# Designing a minibinder for a nitrite reductase small subunit

The target is the small subunit of nitrite reductase (NADH) from Halobacteria, or possibly one domain of it: MADQTNRGAGVSRVVGSTDEISKGEPLVVDVDDEEIAVFYEDGEYFAVNNVCPHQGGPLGEGKVEDKCVYCPWHGWGFDIESGDHPHSDHSVETYSVTVEGDEIRVER

The starting design is a minibinder of 76 residues: SNFDFEIYLHLFERKGKLRYVLAIEEVDKNGNEYHVVIVAKTPEEVLEKLRAEEKLPPAVIEEIAEEVAKELAKLQ

Structure prediction before any mutation:
Amino acid sequence: MADQTNRGAGVSRVVGSTDEISKGEPLVVDVDDEEIAVFYEDGEYFAVNNVCPHQGGPLGEGKVEDKCVYCPWHGWGFDIESGDHPHSDHSVETYSVTVEGDEIRVER
Amino acid sequence: SNFDFEIYLHLFERKGKLRYVLAIEEVDKNGNEYHVVIVAKTPEEVLEKLRAEEKLPPAVIEEIAEEVAKELAKLQ
Repeated sequence: MADQTNRGAGVSRVVGSTDEISKGEPLVVDVDDEEIAVFYEDGEYFAVNNVCPHQGGPLGEGKVEDKCVYCPWHGWGFDIESGDHPHSDHSVETYSVTVEGDEIRVER
Repeated sequence: SNFDFEIYLHLFERKGKLRYVLAIEEVDKNGNEYHVVIVAKTPEEVLEKLRAEEKLPPAVIEEIAEEVAKELAKLQ
């Protein structure tokens, strides 16, 4: 049963290094068969699911401005800290990010 | 239009900051898709950033800019 119950377990995964990410240029990684977009903005790291809830566009290829990411397909914007789309009930899942030395870690 | 594109233009507000958001999908003659998103504070900045866009050929940009200008005028 333990191998089936990893939800909320707090296990972090190394997903990349700080050399691979910069302001406005998200790093897209695969964590347990889900794509996650990782952001570096003004000294802070954030992570959201890469799949736009509108029609599935790749958020990590979107425009980042003012801690929002705008999906490249239709321009839907999401707060990268909260995951919220402020004009609807839509949201994207967010993930905790920690950095240890040069290692970026994401907790699912 | 002489080119195959779609535009999506709307206002987005977060924490009291209002932004124009322009999303463009363009398909070239070989069937390749290009996606561009422009975020700006004013209608003039939308057009300035659009005309500075390097992912699309200049002729495509000018047709898109003409259409975007018409859509921006409707918002005023």

The site combines target strands, carrying K63, E65, C68, Y70, G75, G77 and D79, with loops that supply D66, P72, W73, H74, P86 and H87. The binder meets it with three strands. Along the first, Y8 lies against target H74, H10 hydrogen-bonds to the backbone of target G75, F12 covers a patch around target Y70, and R14 pairs with target D79. On the second, R19 pairs with target D66, while V21 and A23 face target Y70, G75 and H74. On the third, H35, V37 and V39 span the surface from target W73 to E65.

All structures and outcomes here are computed, and none comes from an assay. Each round makes a few changes to the best design so far, called the template.

1. Is binding lost with Y8W/V60A? Yes, predicted binding declines. Tryptophan at binder position 8 rests against target H74, as tyrosine does, and position 60, in the binder's second helix, has no lasting contact with the target before or after. The contacts don't explain the decline, and the starting design remains the template.

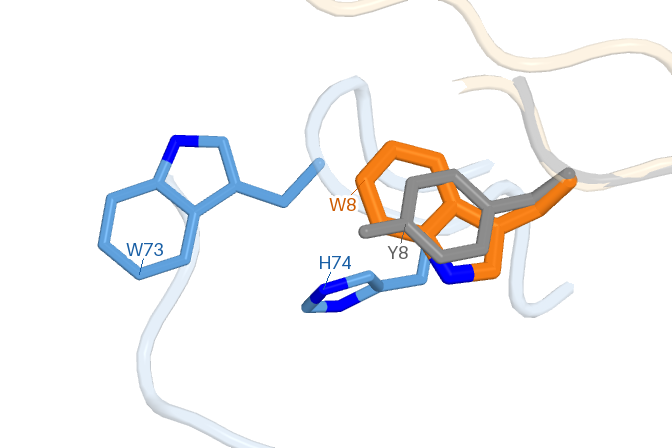
Y8W beside target W73 and H74, with the old side chain in gray, the new one in orange and target residues in blue. Here and below, any dashes link polar atoms that lie close in one sampled model; the text follows the consensus of the predictions, so the two can differ.

2. Would L11P/F12M/V60A leave binding unaffected? No, binding is predicted to rise. On the first strand, M12 keeps phenylalanine's contacts with target Y70, G77 and P86 but gives up C68 and H87, while neither P11 nor the helical A60 engages the target. Nearby, binder R14 reaches target P86 and the K67 backbone, and binder K15 gains a salt bridge to target D79. Flexible methionine may let this end of the strand settle better, though no change is tested alone. All three enter the template.

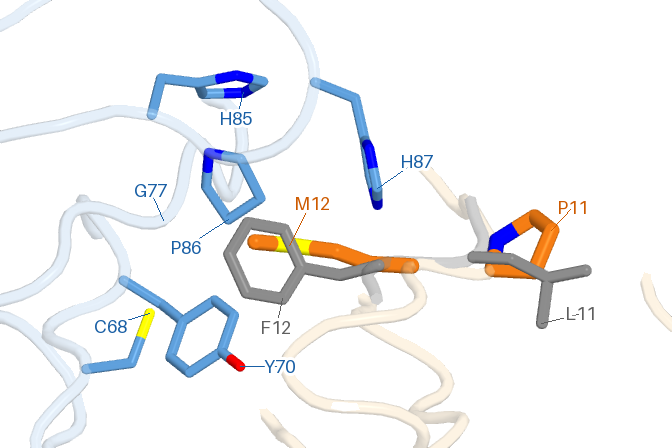
F12M and L11P, with target C68, Y70, G77, P86 and H87.

3. How does D4P/Y8P/R14H affect binding? Predicted binding is greatly reduced. P8 only grazes target H74, and position 4 stays off the interface. H14 trades arginine's salt bridges to target D66 and D79 for a hydrogen bond to D79, and binder R19 loses target E65. Proline lacks the backbone NH that pairs strands, so adding two more to the first strand plausibly disturbs the sheet, even though P11 is tolerated.

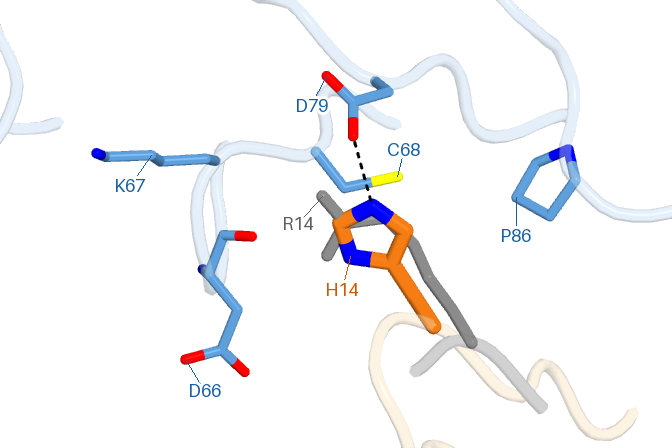
R14H among target D66, K67, C68, D79 and P86.

4. Does K15F/R19D/K41R show enhanced affinity over the template? No, modelled affinity is diminished. F15 cannot keep lysine's salt bridge to target D79, D19 loses arginine's bridge to target E65, and R41, in a loop, makes no lasting contact. Binder K17 also parts from target D66. This edge of the site is acidic, so removing positive charges and adding a negative one is a likely cause.

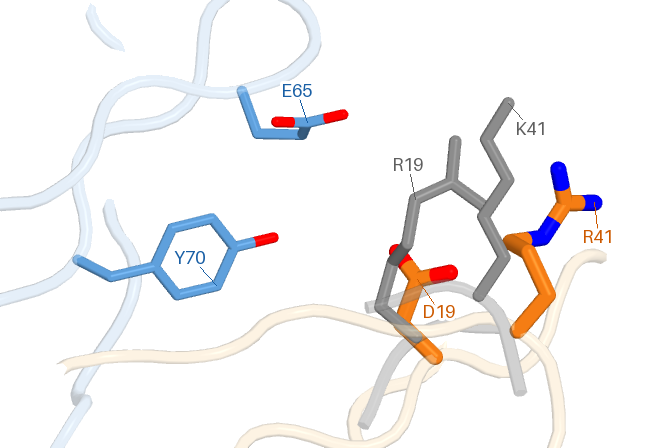
R19D and K41R, with target E65 and Y70.

5. What does R19Q/V21L/V37K do to binding? It sharply weakens predicted binding, leaving no reliable model of the complex. In the template, V21 sits against target Y70 and G75, and V37 against target G62, K63 and P72. Leucine may crowd the first spot, lysine would bring a like charge toward target K63, and glutamine cannot form R19's salt bridge. Any of these could contribute.

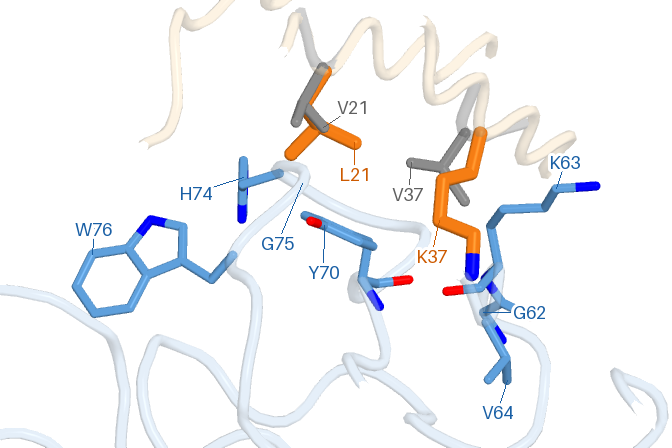
V37K and V21L laid onto the template's pose, near target G62, K63, Y70 and G75.

6. Weaker or stronger: the binder with H35I/V36W? Much weaker in the prediction, with no trustworthy placement on the target. The template's H35, on the third strand, lies against the rings of target P72 and W73, while V36 only brushes P72. Isoleucine may be a poor substitute for a flat ring, or the bulky tryptophan next door may disturb the binder's own packing.

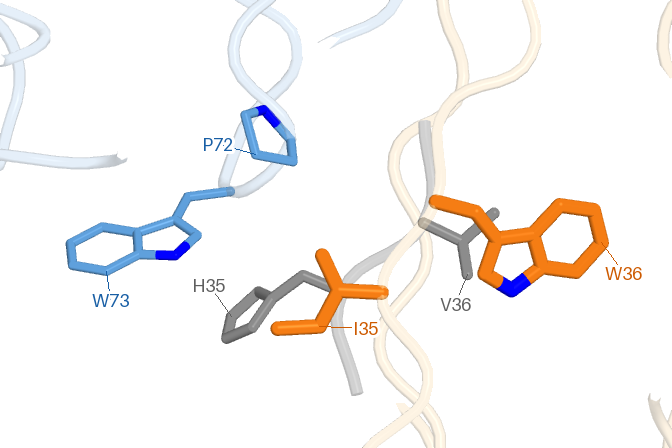
H35I and V36W beside target P72 and W73.

7. Is binding lost with H10N/V39L? Yes, computed binding declines steeply. N10 loses histidine's light touch on target H74, while L39 keeps target K63 and Y70 and adds E65. Farther off, binder M12 comes away from target G77 and P86, and binder R14 from the target's K67 backbone. The longer leucine might prop the sheet away from the surface, but losing H10 could matter just as much.

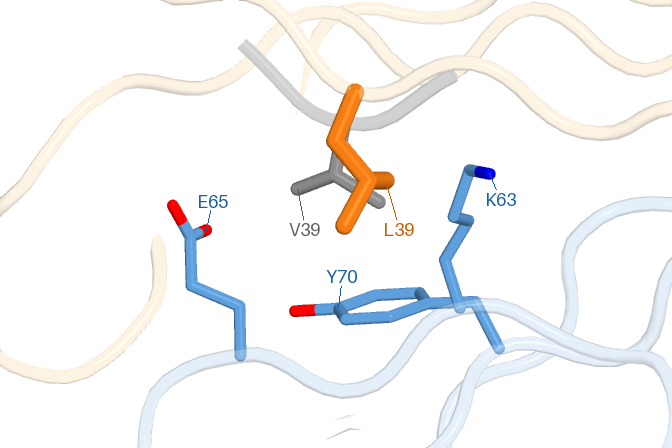
V39L with target K63, E65 and Y70.

8. Is it true that K15T/R19M/H35M would leave binding unaffected? No, it is expected to drop a long way, and the bound arrangement becomes uncertain. Neutral side chains replace the binder's partners for target D79 and E65, and a flexible chain replaces the ring facing target P72 and W73. The design probably suffers at both ends of the interface.

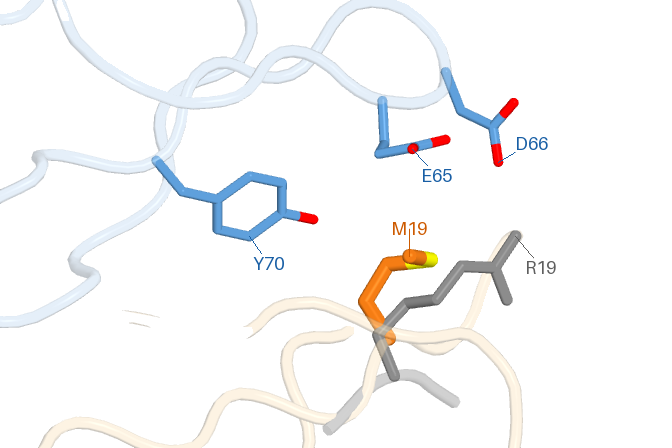
R19M with target E65, D66 and Y70.

9. What is the consequence of Y8F/R14N for binding? Predicted binding is essentially unaltered, so the template stays. F8 still lies against target H74, suggesting that tyrosine's hydroxyl is dispensable. N14 stays in touch with target C68 and P86 but gives up arginine's salt bridges and backbone hydrogen bonds, and binder R19 loses target E65. Those polar links may be worth less than they look, unless F8 compensates.

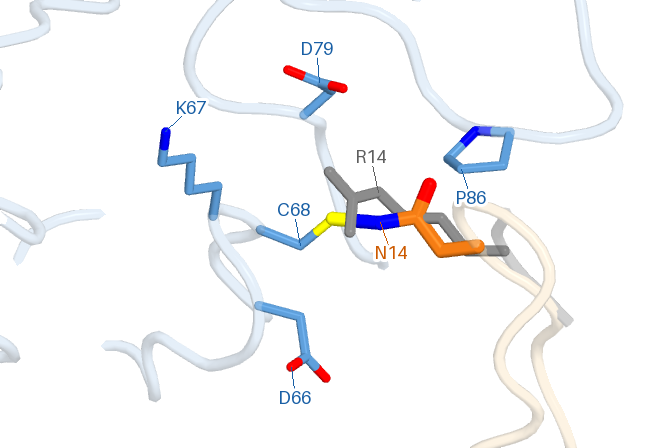
R14N among target D66, K67, C68, D79 and P86.

10. Does A23M/H35Y have higher affinity than the template? No, predicted affinity is far lower, and no dependable complex emerges. Binder A23, on the second strand, meets target H74 with just a methyl group, so methionine may not fit. Tyrosine keeps a ring at position 35, though a larger one, and this round cannot separate the two effects.

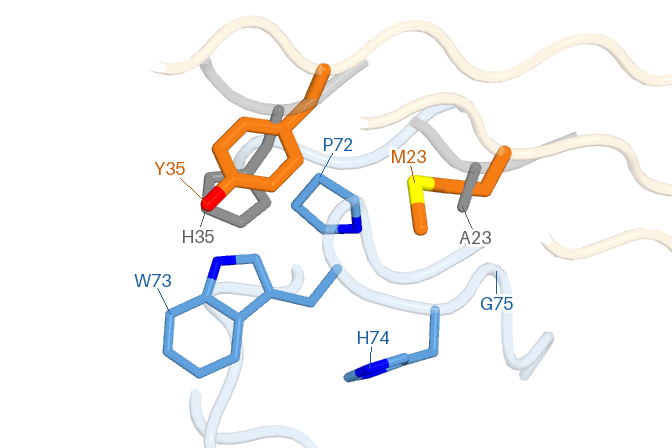
A23M and H35Y beside target P72, W73, H74 and G75.

11. What does V21Y/H35V do to binding? It greatly weakens modelled binding, and the binder cannot be placed with confidence. The template's V21 lies against target Y70 and G75, where glycine's lack of a side chain allows a close approach. Tyrosine is probably too large there, while valine at 35 removes the ring facing target P72 and W73.

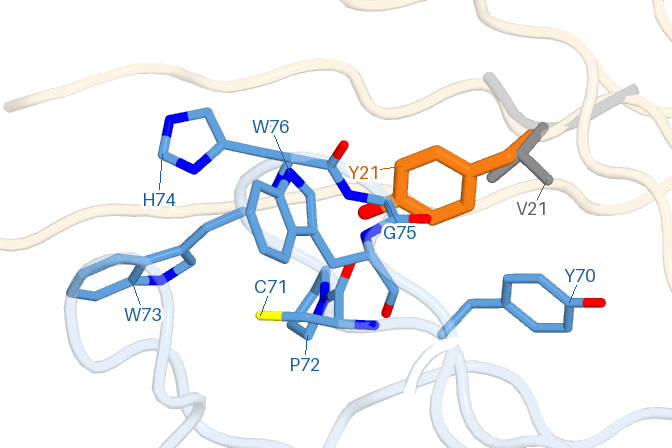
V21Y laid onto the template's pose, with the target stretch from Y70 to W76.

12. Weaker or stronger: the binder with K15Y/R19H/A23S? Far weaker, by prediction, with no convincing bound position. The binder gives up the lysine and arginine that pair with target D79 and E65. Serine also brings a hydroxyl to alanine's contact with target H74, which could be costly if it is buried without a hydrogen-bond partner.

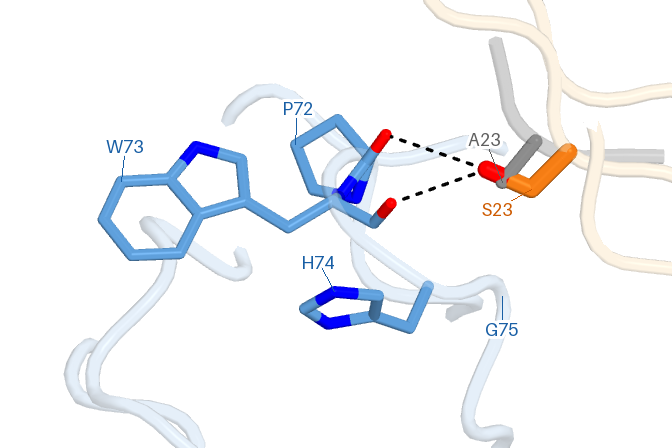
A23S beside target P72, W73, H74 and G75.

13. Is binding lost with Y8W/R14H? No, the prediction is a gain, and both changes join the template. W8 offers target H74 a broader ring system. H14 nestles against target D79 and P86 and hydrogen-bonds to D79, although arginine's salt bridges go, as does binder R19's link to target E65. Each change has appeared in a losing round, so its companions evidently matter, and the prolines now look the likelier culprits in round 3.

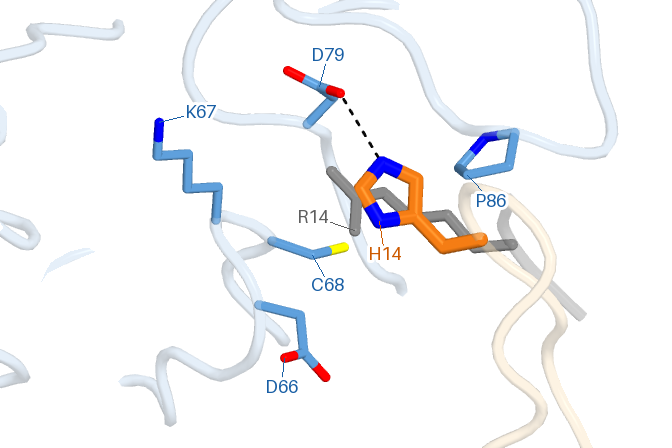
R14H with target D66, K67, C68, D79 and P86.

14. Would L9V/K49E leave binding unaffected? No, computed binding rises, and both changes are carried forward. Neither position 9, on the binder's first strand, nor 49, in its first helix, holds a contact with the target before or after, so the interface offers no explanation. Valine's preference for strands might steady the sheet, but that is conjecture.

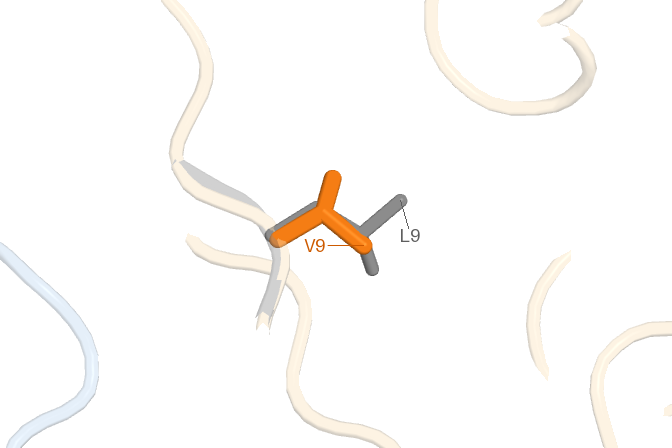
L9V in the binder, with no target residue close enough to be drawn.

15. How does H10Q/E13K/V21D affect binding? Predicted binding is severely reduced, and the model gives no reliable docking. In the current template, H10 hydrogen-bonds to the backbone of target G75, V21 covers target Y70 and G75, and E13 only skims target P86 and H87. Burying a charged aspartate in valine's place is a likely penalty, and glutamine may not reproduce histidine's bond.

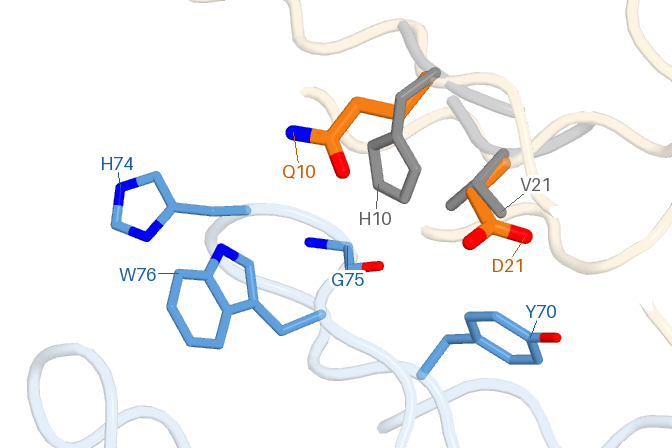
H10Q and V21D laid onto the template's pose, near target Y70, H74, G75 and W76.

16. Does V21A/V37A show enhanced affinity over the template? No, computed affinity is greatly diminished. A21 still reaches target Y70 but loses G75, and A37 makes only glancing contacts where valine fits against target G62, K63 and P72. Trimming both side chains probably leaves gaps in the middle of the interface, so being nonpolar seems insufficient without the size to match.

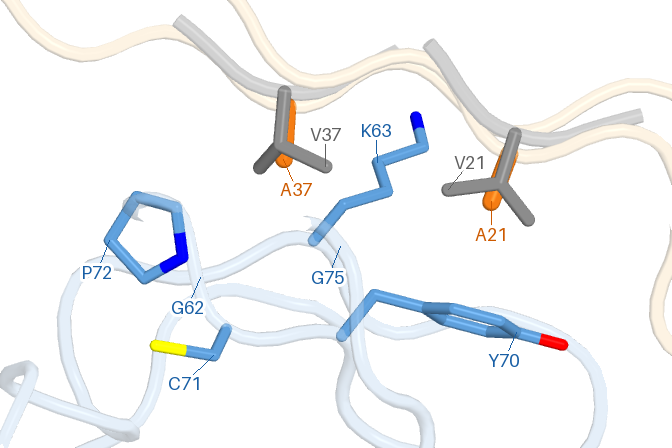
V37A and V21A with target G62, K63, Y70, P72 and G75.

17. What does W8L/V21D do to binding? It weakens predicted binding drastically, leaving the binder's position unresolved. Leucine removes the aromatic face that meets target H74, and aspartate again brings charge to the spot by target Y70 and G75. The resemblance to round 15 points toward V21D, though neither round isolates it.

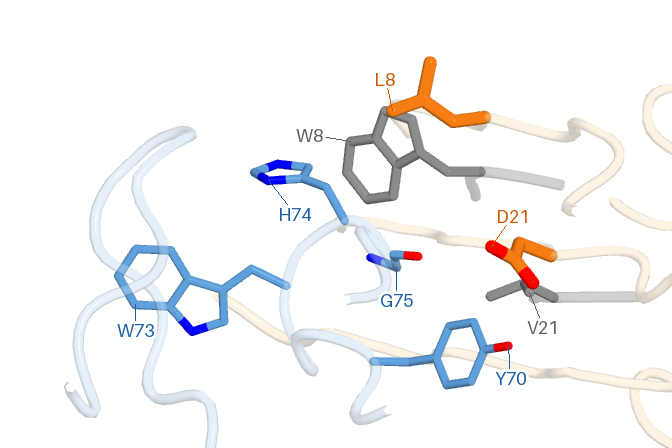
V21D and W8L with target Y70, W73, H74 and G75.

18. Weaker or stronger: the binder with W8T/H14W? Weaker, as modelled. T8 hardly reaches target H74. W14 keeps histidine's contacts with target C68, D79 and P86, but hydrogen-bonds to the target's D66 backbone in place of D79, and binder R19 regains a salt bridge to target E65. With position 14 still well engaged, the missing ring at 8 seems the likelier cost.

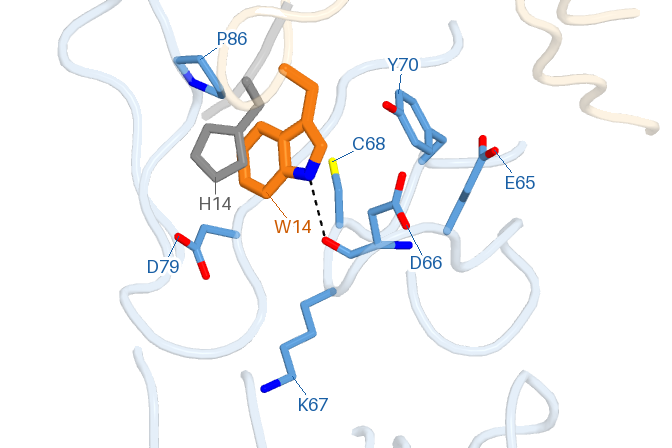
H14W among target E65, D66, C68, D79 and P86.

19. Is binding lost with H14V/H35Y? Yes, predicted binding declines. V14 touches only target C68, losing P86 and the hydrogen bond to D79, which may account for the drop. Y35 lies against target P72 and W73 as histidine does. That hints that A23M is the bigger problem in round 10, although the templates differ.

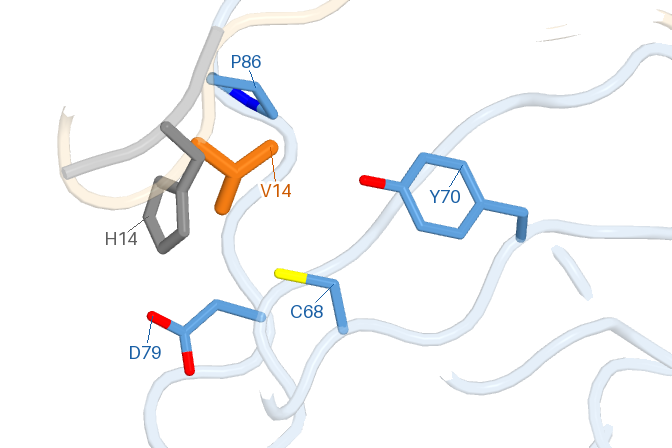
H14V with target C68, Y70, D79 and P86.

The best design overall is the one from round 14: SNFDFEIWVHPMEHKGKLRYVLAIEEVDKNGNEYHVVIVAKTPEEVLEELRAEEKLPPAAIEEIAEEVAKELAKLQ

It carries Y8W/L9V/L11P/F12M/R14H/K49E/V60A and is predicted to bind far better than the starting design, with a confidently modelled interface.

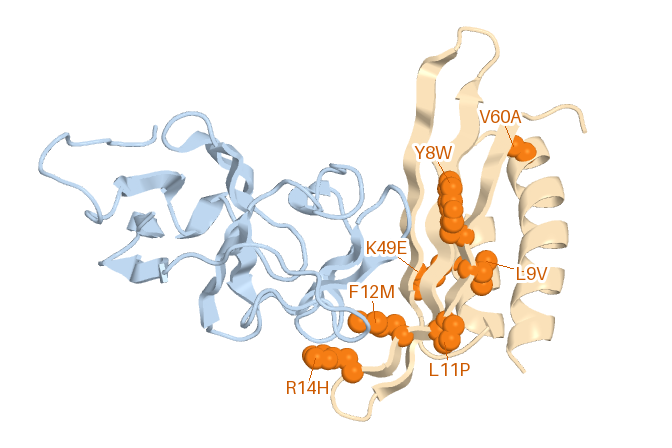
The whole final complex, with the target in pale blue, the binder in pale orange and side chains that differ from the start as orange spheres.

So what does this target want from a binder? The predictions favor a sheet with a compact, nonpolar center: valines at binder positions 21, 37 and 39 and alanine at 23, covering the target around K63, Y70, P72, H74 and G75. Every variant that alters one of these fares far worse, although each carries more than one change.

Around that center, they favor rings. That means an aromatic residue at binder position 8 against target H74, histidine at 10 for the backbone of target G75, and histidine at 35 against target P72 and W73. The best design also lays methionine 12 across target Y70, G77 and P86, and uses histidine 14 to hydrogen-bond to target D79, so arginine appears unnecessary there. At the acidic edge, the predictions favor keeping binder K15, K17 and R19 positive, opposite target D79 and D66.

They argue against bulk, charge or gaps in the center, against further prolines in the first strand, and against removing the ring at position 8 or the positive charges along the edge.